Swaps in an antibody Fv against a cyanobacterial peptidoglycan-binding protein

The target is a peptidoglycan-binding protein from Cyanophyceae, the cyanobacteria, and the sequence shown may be a single domain of it. Proteins of this kind attach to the bacterial cell wall.

Target sequence: MSQQHPSILSRGAQGPEVERLQGELTHLGYDLGSAGVDGIFGEYTEKAVIAFQKDNNITVDGIVGPETGKTLGARLAA

The binder is an antibody Fv, a heavy and a light variable domain. Residues are numbered sequentially along each chain as shown.

Starting design: VH: EVQLQESGPGLVKPGGSLSLSCAASGFTVSDHQMSWVRQTPERGLEWVAYIYPNSNTSYAPSTVKGRFTVSRDNAKNTLYLQMNSLTSEDTAVYYCAARFRVGGKRTYYWGQGTLVTVSS VL: DIQMTQSPASLSASVGDRVTITCRASENIIILLAWYQQKPGKSPKLLVYNANKLAEGVPSRFSGSGSGTDFSLTISSLQPEDFATYYCQHSYGESRTFGSGTKLEIK

In silico complex, binder last:
Amino acid sequence: MSQQHPSILSRGAQGPEVERLQGELTHLGYDLGSAGVDGIFGEYTEKAVIAFQKDNNITVDGIVGPETGKTLGARLAA
Amino acid sequence: EVQLQESGPGLVKPGGSLSLSCAASGFTVSDHQMSWVRQTPERGLEWVAYIYPNSNTSYAPSTVKGRFTVSRDNAKNTLYLQMNSLTSEDTAVYYCAARFRVGGKRTYYWGQGTLVTVSS
Amino acid sequence: DIQMTQSPASLSASVGDRVTITCRASENIIILLAWYQQKPGKSPKLLVYNANKLAEGVPSRFSGSGSGTDFSLTISSLQPEDFATYYCQHSYGESRTFGSGTKLEIK
């Protein structure tokens, strides 16, 4: 569980798994706006997920599911 | 002006229960991540529980999870910590805290802390 | 569980000194590391979050650095009000684990 996102994350989600996602995106160089890592999946987190998905040529829907989660894990390992 | 005030009984026997409260003024508790943090000289600081604006909760490791419940009453603008099945290892100063963003920067406002003693 | 190893446990320094305190996580926590200051009888105060972001109202002589497992807090020119205990803390996932603290004392 600690190395994988346990659930689908999308706009409106809140919690520690959102904080982890936001930290991952920030570490990879994505802009989360002024709110930054706050554990609240808002507009800027959604835009960062979309940008990540585009950059990695995966499904672009602003939702962190298995495909996006796996891709995040691969990028963080590199 | 942001203020947080913890209350609750100071002494309880092992196996007992206790509810702590934290009354907030100057802000709306449901707009912020709210948390309980405890401290002892031996173990230092430990984050006990937190609640997000959407009411999602999270708890420290298995020693607290299942025994403690964080909640809030939005009408009273008050954060609570229900503590059950207490042991001497739960003796600590308990702080409530509110996470804020001011000018794009994070800060916390804290209560003064309340001592909980679990002893025979 | 992610363990936070903080060093040194205590440190003596003079006003004006540059001091550095370190924190090591047992697992990769990327940037999800905060630093707190605490004085006797007072609640903790956030200094740095997300490894290197300065919290509101914190003087610029404080700075944080690091990512992954190795992090540090630096005070560039120690002031009398900086003598306190300093804690690191991760927020990677559900748990929030603090280091054991570094007590900074006047020399």

All structures here are computed models, and whether each swap strengthens or weakens binding is likewise a computed prediction that no measurement has confirmed.

The site combines helix residues, among them target Pro16, Glu19, Arg20, Gly23, Glu24 and His27, with loop residues such as target Gln14, Gly15, Ser34, Val37, Asp38 and Gly39. In the starting model, target Glu19 is the main charged anchor: heavy Arg99 and light Arg96 form salt bridges with it, and heavy Gln33 and heavy Tyr52 hydrogen-bond to it. Heavy Tyr52 also lies against target Gln14, Gly15, Pro16 and Gly39. On the light side, Ile30, Ile31 and Leu32 cover the helix around target Gly23. Each mutant below is compared with the working design, which at first is this starting design.

The first mutant carries the swap light Glu94 to Gly, in CDR-L3. It is predicted to bind about as tightly as the working design, which stays unchanged. Glu94 only grazes target Pro16, and Gly does the same, so there is probably little side-chain contact to lose. Elsewhere the model exchanges contacts: heavy Arg99 loses its salt bridge with target Glu19, while light Asn50 gains a hydrogen bond to the backbone of target Val37.

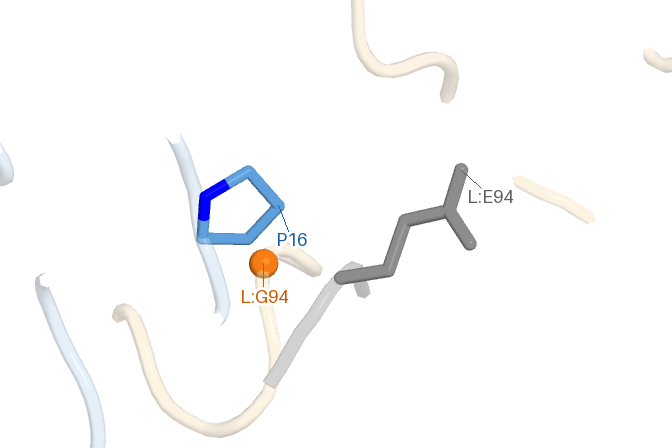
Light Glu94 to Gly beside target Pro16, with the old side chain in gray, the new one in orange and the target in blue. Dashes in these pictures mark polar contacts in a single prediction; the text goes by what most predictions agree on, which may be fewer bonds.

Next comes heavy Tyr52 to Asn, in CDR-H2. This mutant is predicted to bind far more weakly, and the working design stands. Tyr52 packs across target Gln14, Gly15, Pro16 and Gly39 and hydrogen-bonds to target Glu19. The Asn model is too uncertain to give contacts for comparison, but Asn is small and has no aromatic ring, so it probably cannot cover the same surface.

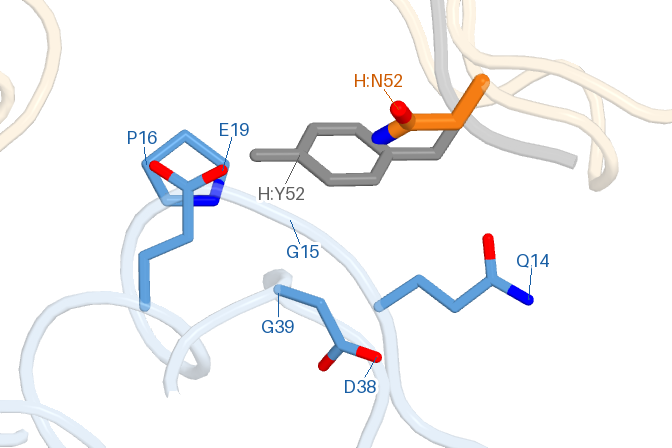
Heavy Tyr52 to Asn, with target Gln14, Gly15, Pro16, Glu19, Asp38 and Gly39.

In CDR-L3, the swap light Arg96 to Ile gives a mutant predicted to bind more weakly, and it is not carried forward. Arg96 forms a salt bridge with target Glu19; Ile96 finds no lasting contact with the target. The likely reason is charge, since Ile has none to offer an acidic partner. The hydrogen bond from heavy Gln33 to target Glu19 disappears as well.

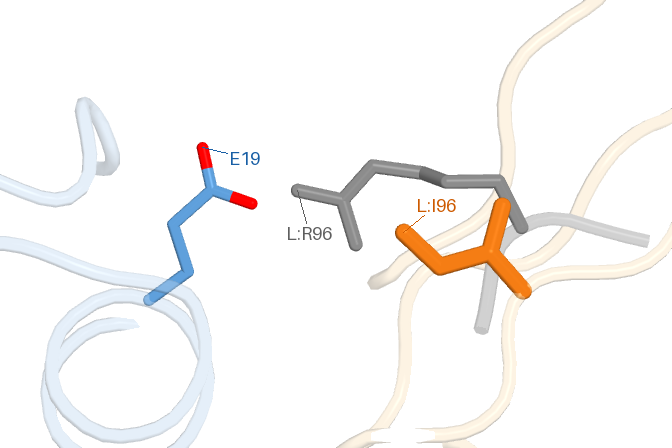
Light Arg96 to Ile, with target Glu19.

Another mutant joins two swaps, heavy Tyr52 to His and light Ile30 to Gln. It is predicted to bind far more weakly, so the working design is kept. Heavy Tyr52 has the broad contacts already described, and light Ile30, in CDR-L1, packs against target Gly23, Glu24 and His27. Neither new residue is placed reliably in the model. His is smaller than Tyr and Gln is more polar than Ile, so either could be at fault, and the pair cannot be separated.

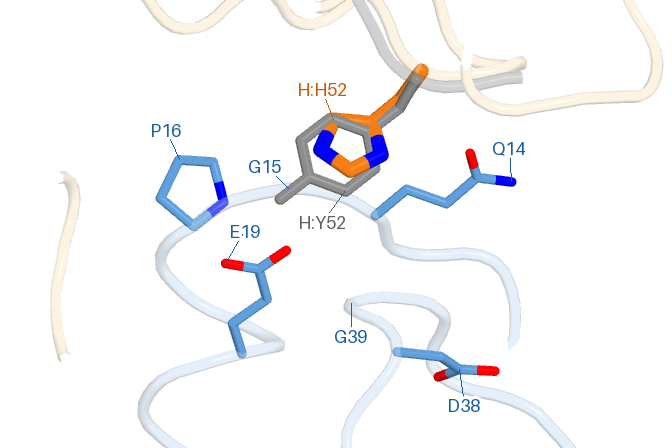
Heavy Tyr52 to His, with target Gln14, Gly15, Pro16, Glu19, Asp38 and Gly39.

The same heavy position is then changed from Tyr52 to Trp. This mutant is predicted to bind more tightly and becomes the working design. Trp52 gives up the hydrogen bond to target Glu19 and the packing on target Pro16, but it still covers target Gln14, Gly15 and Gly39 and now also lies against target Glu19 and Ile40. Its larger aromatic surface plausibly compensates, even though heavy Gln33 and light Tyr92 each lose a hydrogen bond.

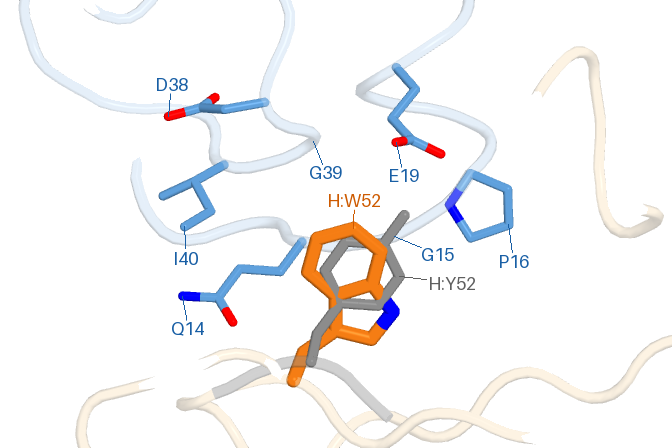
Heavy Tyr52 to Trp, with target Gln14, Gly15, Pro16, Glu19, Asp38, Gly39 and Ile40.

With Trp52 in place, heavy Arg99 to Lys is tried in CDR-H3. The mutant is predicted to bind far more weakly and is dropped. In the working design, Arg99 hydrogen-bonds to the backbone of target Asp38 and packs on that residue. Lys99 instead forms a salt bridge with target Glu19. Positive charge is therefore kept, and the loss of the Asp38 contacts is the likelier cause.

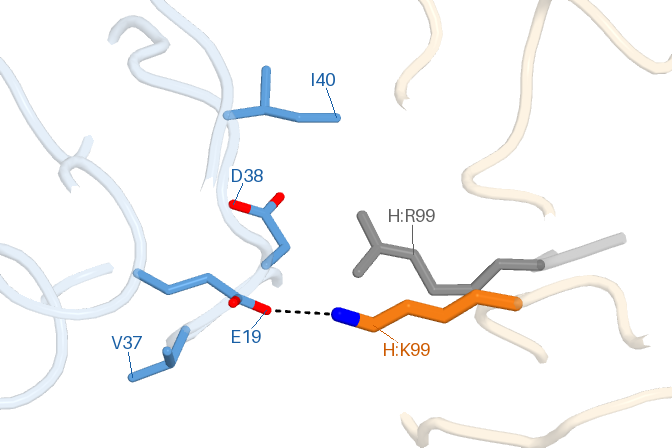
Heavy Arg99 to Lys, with target Glu19, Val37, Asp38 and Ile40.

Light Ile31 to His, in CDR-L1, is also predicted to bind far more weakly, leaving the working design as it was. The contacts do not explain this: Ile31 packs on target Thr26, and His31 packs on both Thr26 and Gly23. One possibility is that the more polar His is a poorer fit for a place where a greasy side chain is buried.

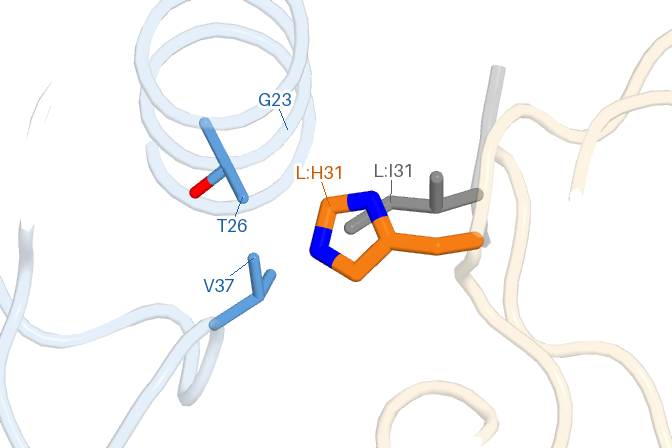
Light Ile31 to His, with target Gly23, Thr26 and Val37.

A further double mutant has heavy Ser58 to Leu in CDR-H2 and heavy Gly104 to Ser in CDR-H3. It is predicted to bind more weakly, and neither swap is kept. Ser58 merely brushes target Pro16, and Leu58 has no stable contact. Ser104 does gain packing on target Ser34, but heavy Arg101 loses its hydrogen bond to that same residue and heavy Trp52 loses target Gly39. Which swap does the harm is unresolved.

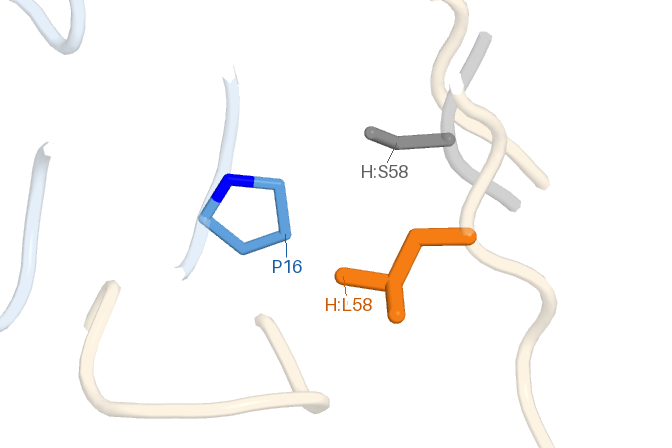
Heavy Ser58 to Leu, with target Pro16.

Two more swaps arrive together, heavy Asn54 to Leu in CDR-H2 and light Ile31 to Thr in CDR-L1. The mutant is predicted to bind far more weakly, and the working design remains. Asn54 packs on target Gln14 and hydrogen-bonds to it through its own backbone, while Ile31 packs on target Thr26; both replacements lose stable contact. Thr is smaller and more polar than Ile, which may contribute, but the shares cannot be divided.

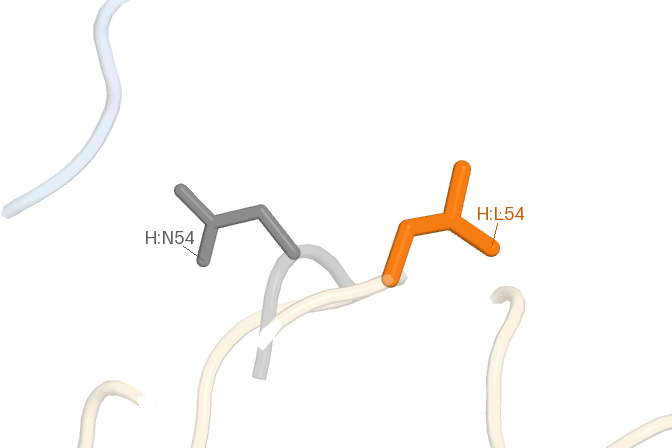
Heavy Asn54 to Leu, with the old binder laid onto the new pose and no target residue close enough to be drawn.

The following mutant pairs heavy Gly104 to Asn with light Ser95 to Asp. It is predicted to bind more tightly, so both swaps enter the working design. Gly104 hardly meets target Ser34, whereas Asn104 packs on it and hydrogen-bonds to it. Light residue 95 has no lasting target contact before or after. The contacts therefore point towards Asn104, whose polar side chain suits a serine, though no mutant tests it alone. Heavy Tyr59 also comes to pack on target Pro16.

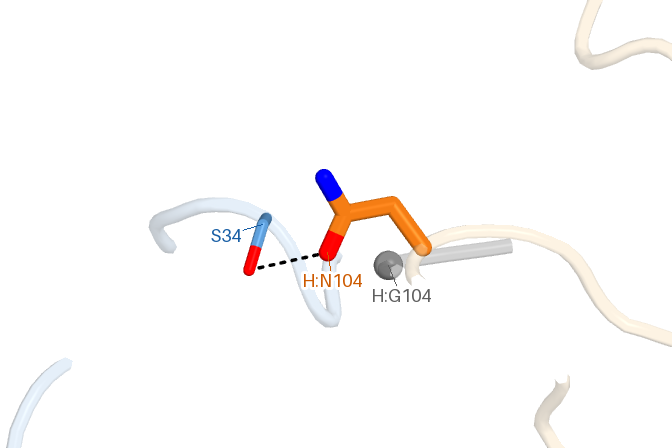
Heavy Gly104 to Asn, with target Ser34.

Light Leu32 to Ile, in CDR-L1, is predicted to bind more weakly, and Leu is retained. Leu32 lightly touches target Glu19, Arg20, Gly23 and Val37; Ile32 packs on Val37 only, and neighbouring Ile31 loses its packing on target Gly23. The two residues are alike in size and greasiness, so the difference probably lies in side-chain shape.

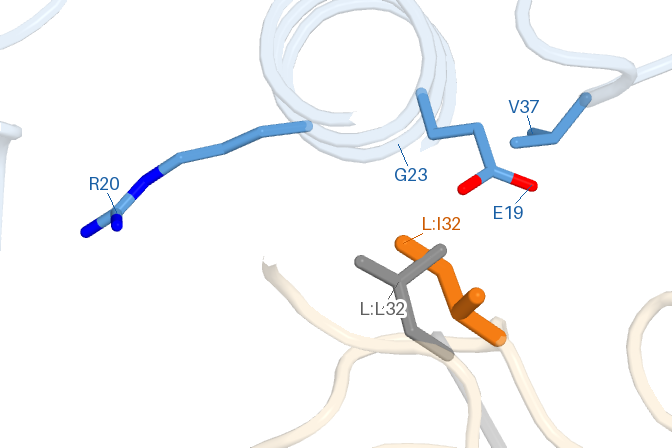
Light Leu32 to Ile, with target Glu19, Arg20, Gly23 and Val37.

In CDR-L2, light Asn50 to Arg likewise gives a mutant predicted to bind more weakly, and it is set aside. Asn50 packs on target Val37 and its side chain hydrogen-bonds to the Val37 backbone. Arg50 keeps the packing but not the hydrogen bond. It also brings a positive charge with no acidic partner among its contacts, which may add to the cost.

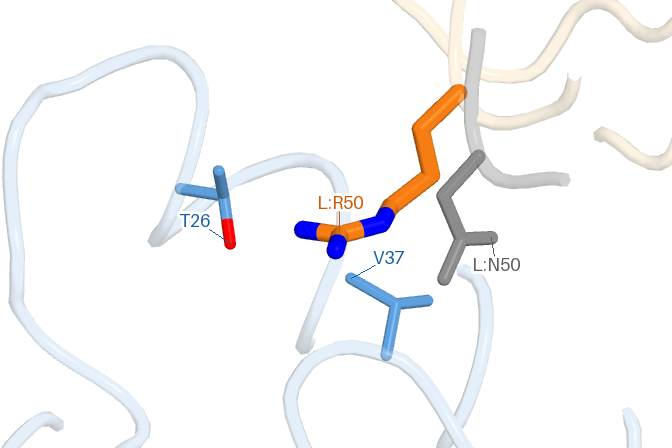
Light Asn50 to Arg, with target Thr26 and Val37.

Light Leu32 to Tyr is predicted to bind far more weakly, so Leu stays again. Yet Tyr32 makes more contacts of its own, packing on target Glu19, Gly23 and Val37 and hydrogen-bonding to the backbone of Glu19, Arg20 and Gly23. The binder shifts, however, and heavy Trp52, light Ile30 and light Ile31 each lose packing. Tyr is probably too bulky here, gaining locally at its neighbours' expense.

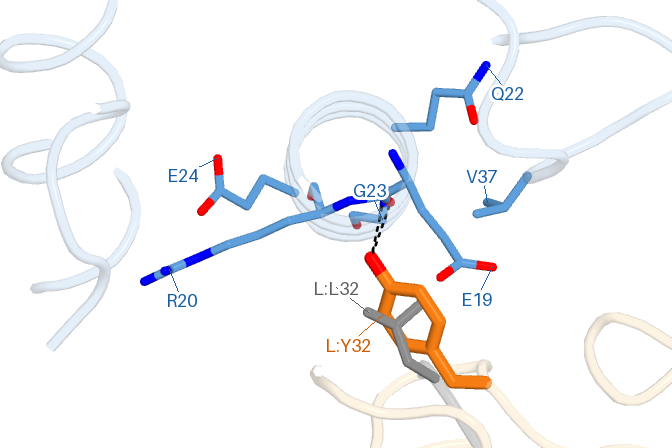
Light Leu32 to Tyr, with target Glu19, Arg20, Gln22, Gly23, Glu24 and Val37.

Back in CDR-H2, heavy Trp52 to Met yields a mutant predicted to bind more weakly, and Trp is kept. Trp52 spans target Gln14, Gly15, Pro16, Glu19, Asp38 and Gly39. Met52 holds on to Gln14 and Gly39 and reaches Ile40, but loses the rest. A flexible side chain without a ring seems a poor substitute for a broad aromatic one.

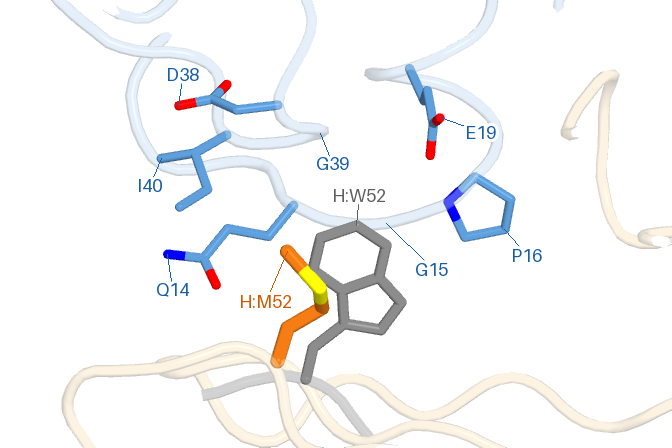
Heavy Trp52 to Met, with target Gln14, Gly15, Pro16, Glu19, Asp38, Gly39 and Ile40.

Heavy Arg99 to Tyr and light Ile30 to Leu are made together. This mutant is predicted to bind more weakly and goes no further. Arg99 hydrogen-bonds to the backbone of target Asp38, which Tyr99 scarcely reaches. Leu30 keeps all of Ile30's packing on target Gly23, Glu24 and His27. The contacts implicate the loss of Arg99, but they do not isolate it.

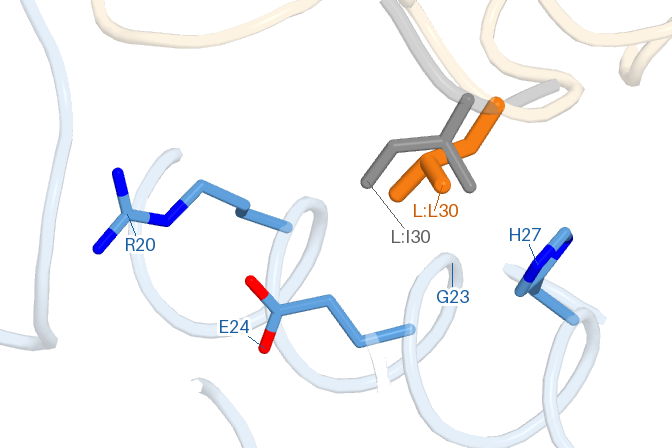
Light Ile30 to Leu, with target Arg20, Gly23, Glu24 and His27.

Heavy Tyr59 to Pro, in CDR-H2, is combined with light Ser91 to Asp, in CDR-L3. The result is predicted to bind far more weakly, and the working design holds. Tyr59 packs on target Pro16, which Pro59 only skims. Asp91 sits close to target Glu19, where two negative charges should repel. Either swap could be costly, and nothing separates them.

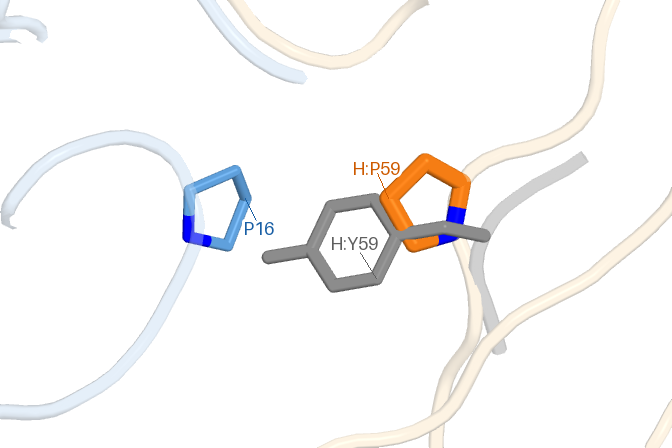
Heavy Tyr59 to Pro, with the old binder laid onto the new pose and target Pro16 drawn.

Heavy Trp52 to Tyr restores the starting residue, now alongside heavy Asn104 and light Asp95. This mutant is predicted to bind more tightly and becomes the working design. Tyr52 loses packing on target Gln14 and Asp38 but regains the hydrogen bond to target Glu19, as does heavy Gln33. Tyr's polar group may help beside this acidic residue. Why the earlier preference for Trp reverses is not clear from the contacts.

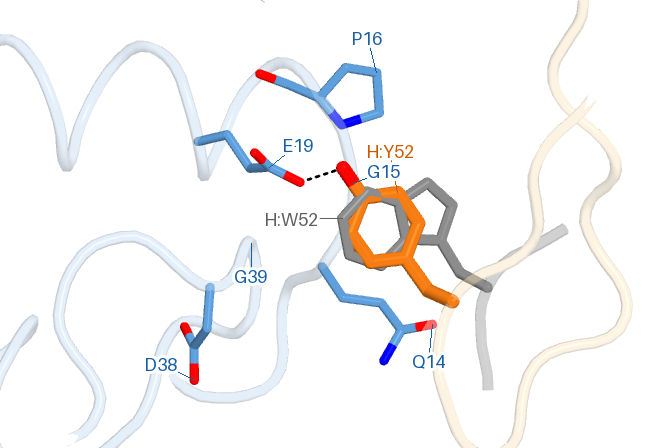
Heavy Trp52 to Tyr, with target Gln14, Gly15, Pro16, Glu19, Asp38 and Gly39.

This is the best design overall, predicted to bind far more tightly than the starting one. It differs from the start only by heavy Asn104 and light Asp95.

Final design: VH: EVQLQESGPGLVKPGGSLSLSCAASGFTVSDHQMSWVRQTPERGLEWVAYIYPNSNTSYAPSTVKGRFTVSRDNAKNTLYLQMNSLTSEDTAVYYCAARFRVGNKRTYYWGQGTLVTVSS VL: DIQMTQSPASLSASVGDRVTITCRASENIIILLAWYQQKPGKSPKLLVYNANKLAEGVPSRFSGSGSGTDFSLTISSLQPEDFATYYCQHSYGEDRTFGSGTKLEIK

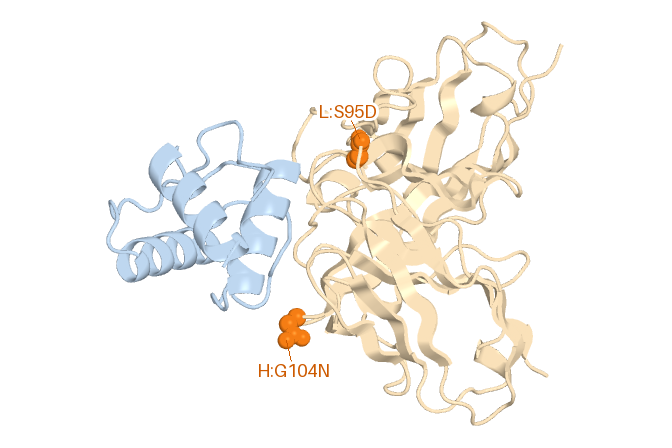
The whole final complex, with the target in pale blue, the binder in pale orange and the side chains that differ from the start as orange spheres.

The predictions favor a binder that surrounds target Glu19 with positive and hydrogen-bonding side chains. Light Arg96 supplies charge that Ile cannot, and heavy Arg99 also serves target Asp38, a role that Lys does not fill. Heavy position 52 needs a broad aromatic residue: Tyr or Trp, depending on the rest of the design, rather than Asn or Met. Light Ile31 should stay greasy, and light Leu32 should keep its size and shape, since both Ile and the bulkier Tyr are predicted to be worse. Light position 50 favors the small, polar Asn over Arg. Near target Ser34, heavy Asn104 looks useful, though its benefit is tied to light Asp95. Light position 94 appears tolerant. Less certain, because the swaps came in pairs, is the advice to keep heavy Tyr59 against target Pro16 and to avoid negative charge at light position 91, close to target Glu19. New contacts alone are a poor guide: light Tyr32 gains several and is still predicted to bind far more weakly.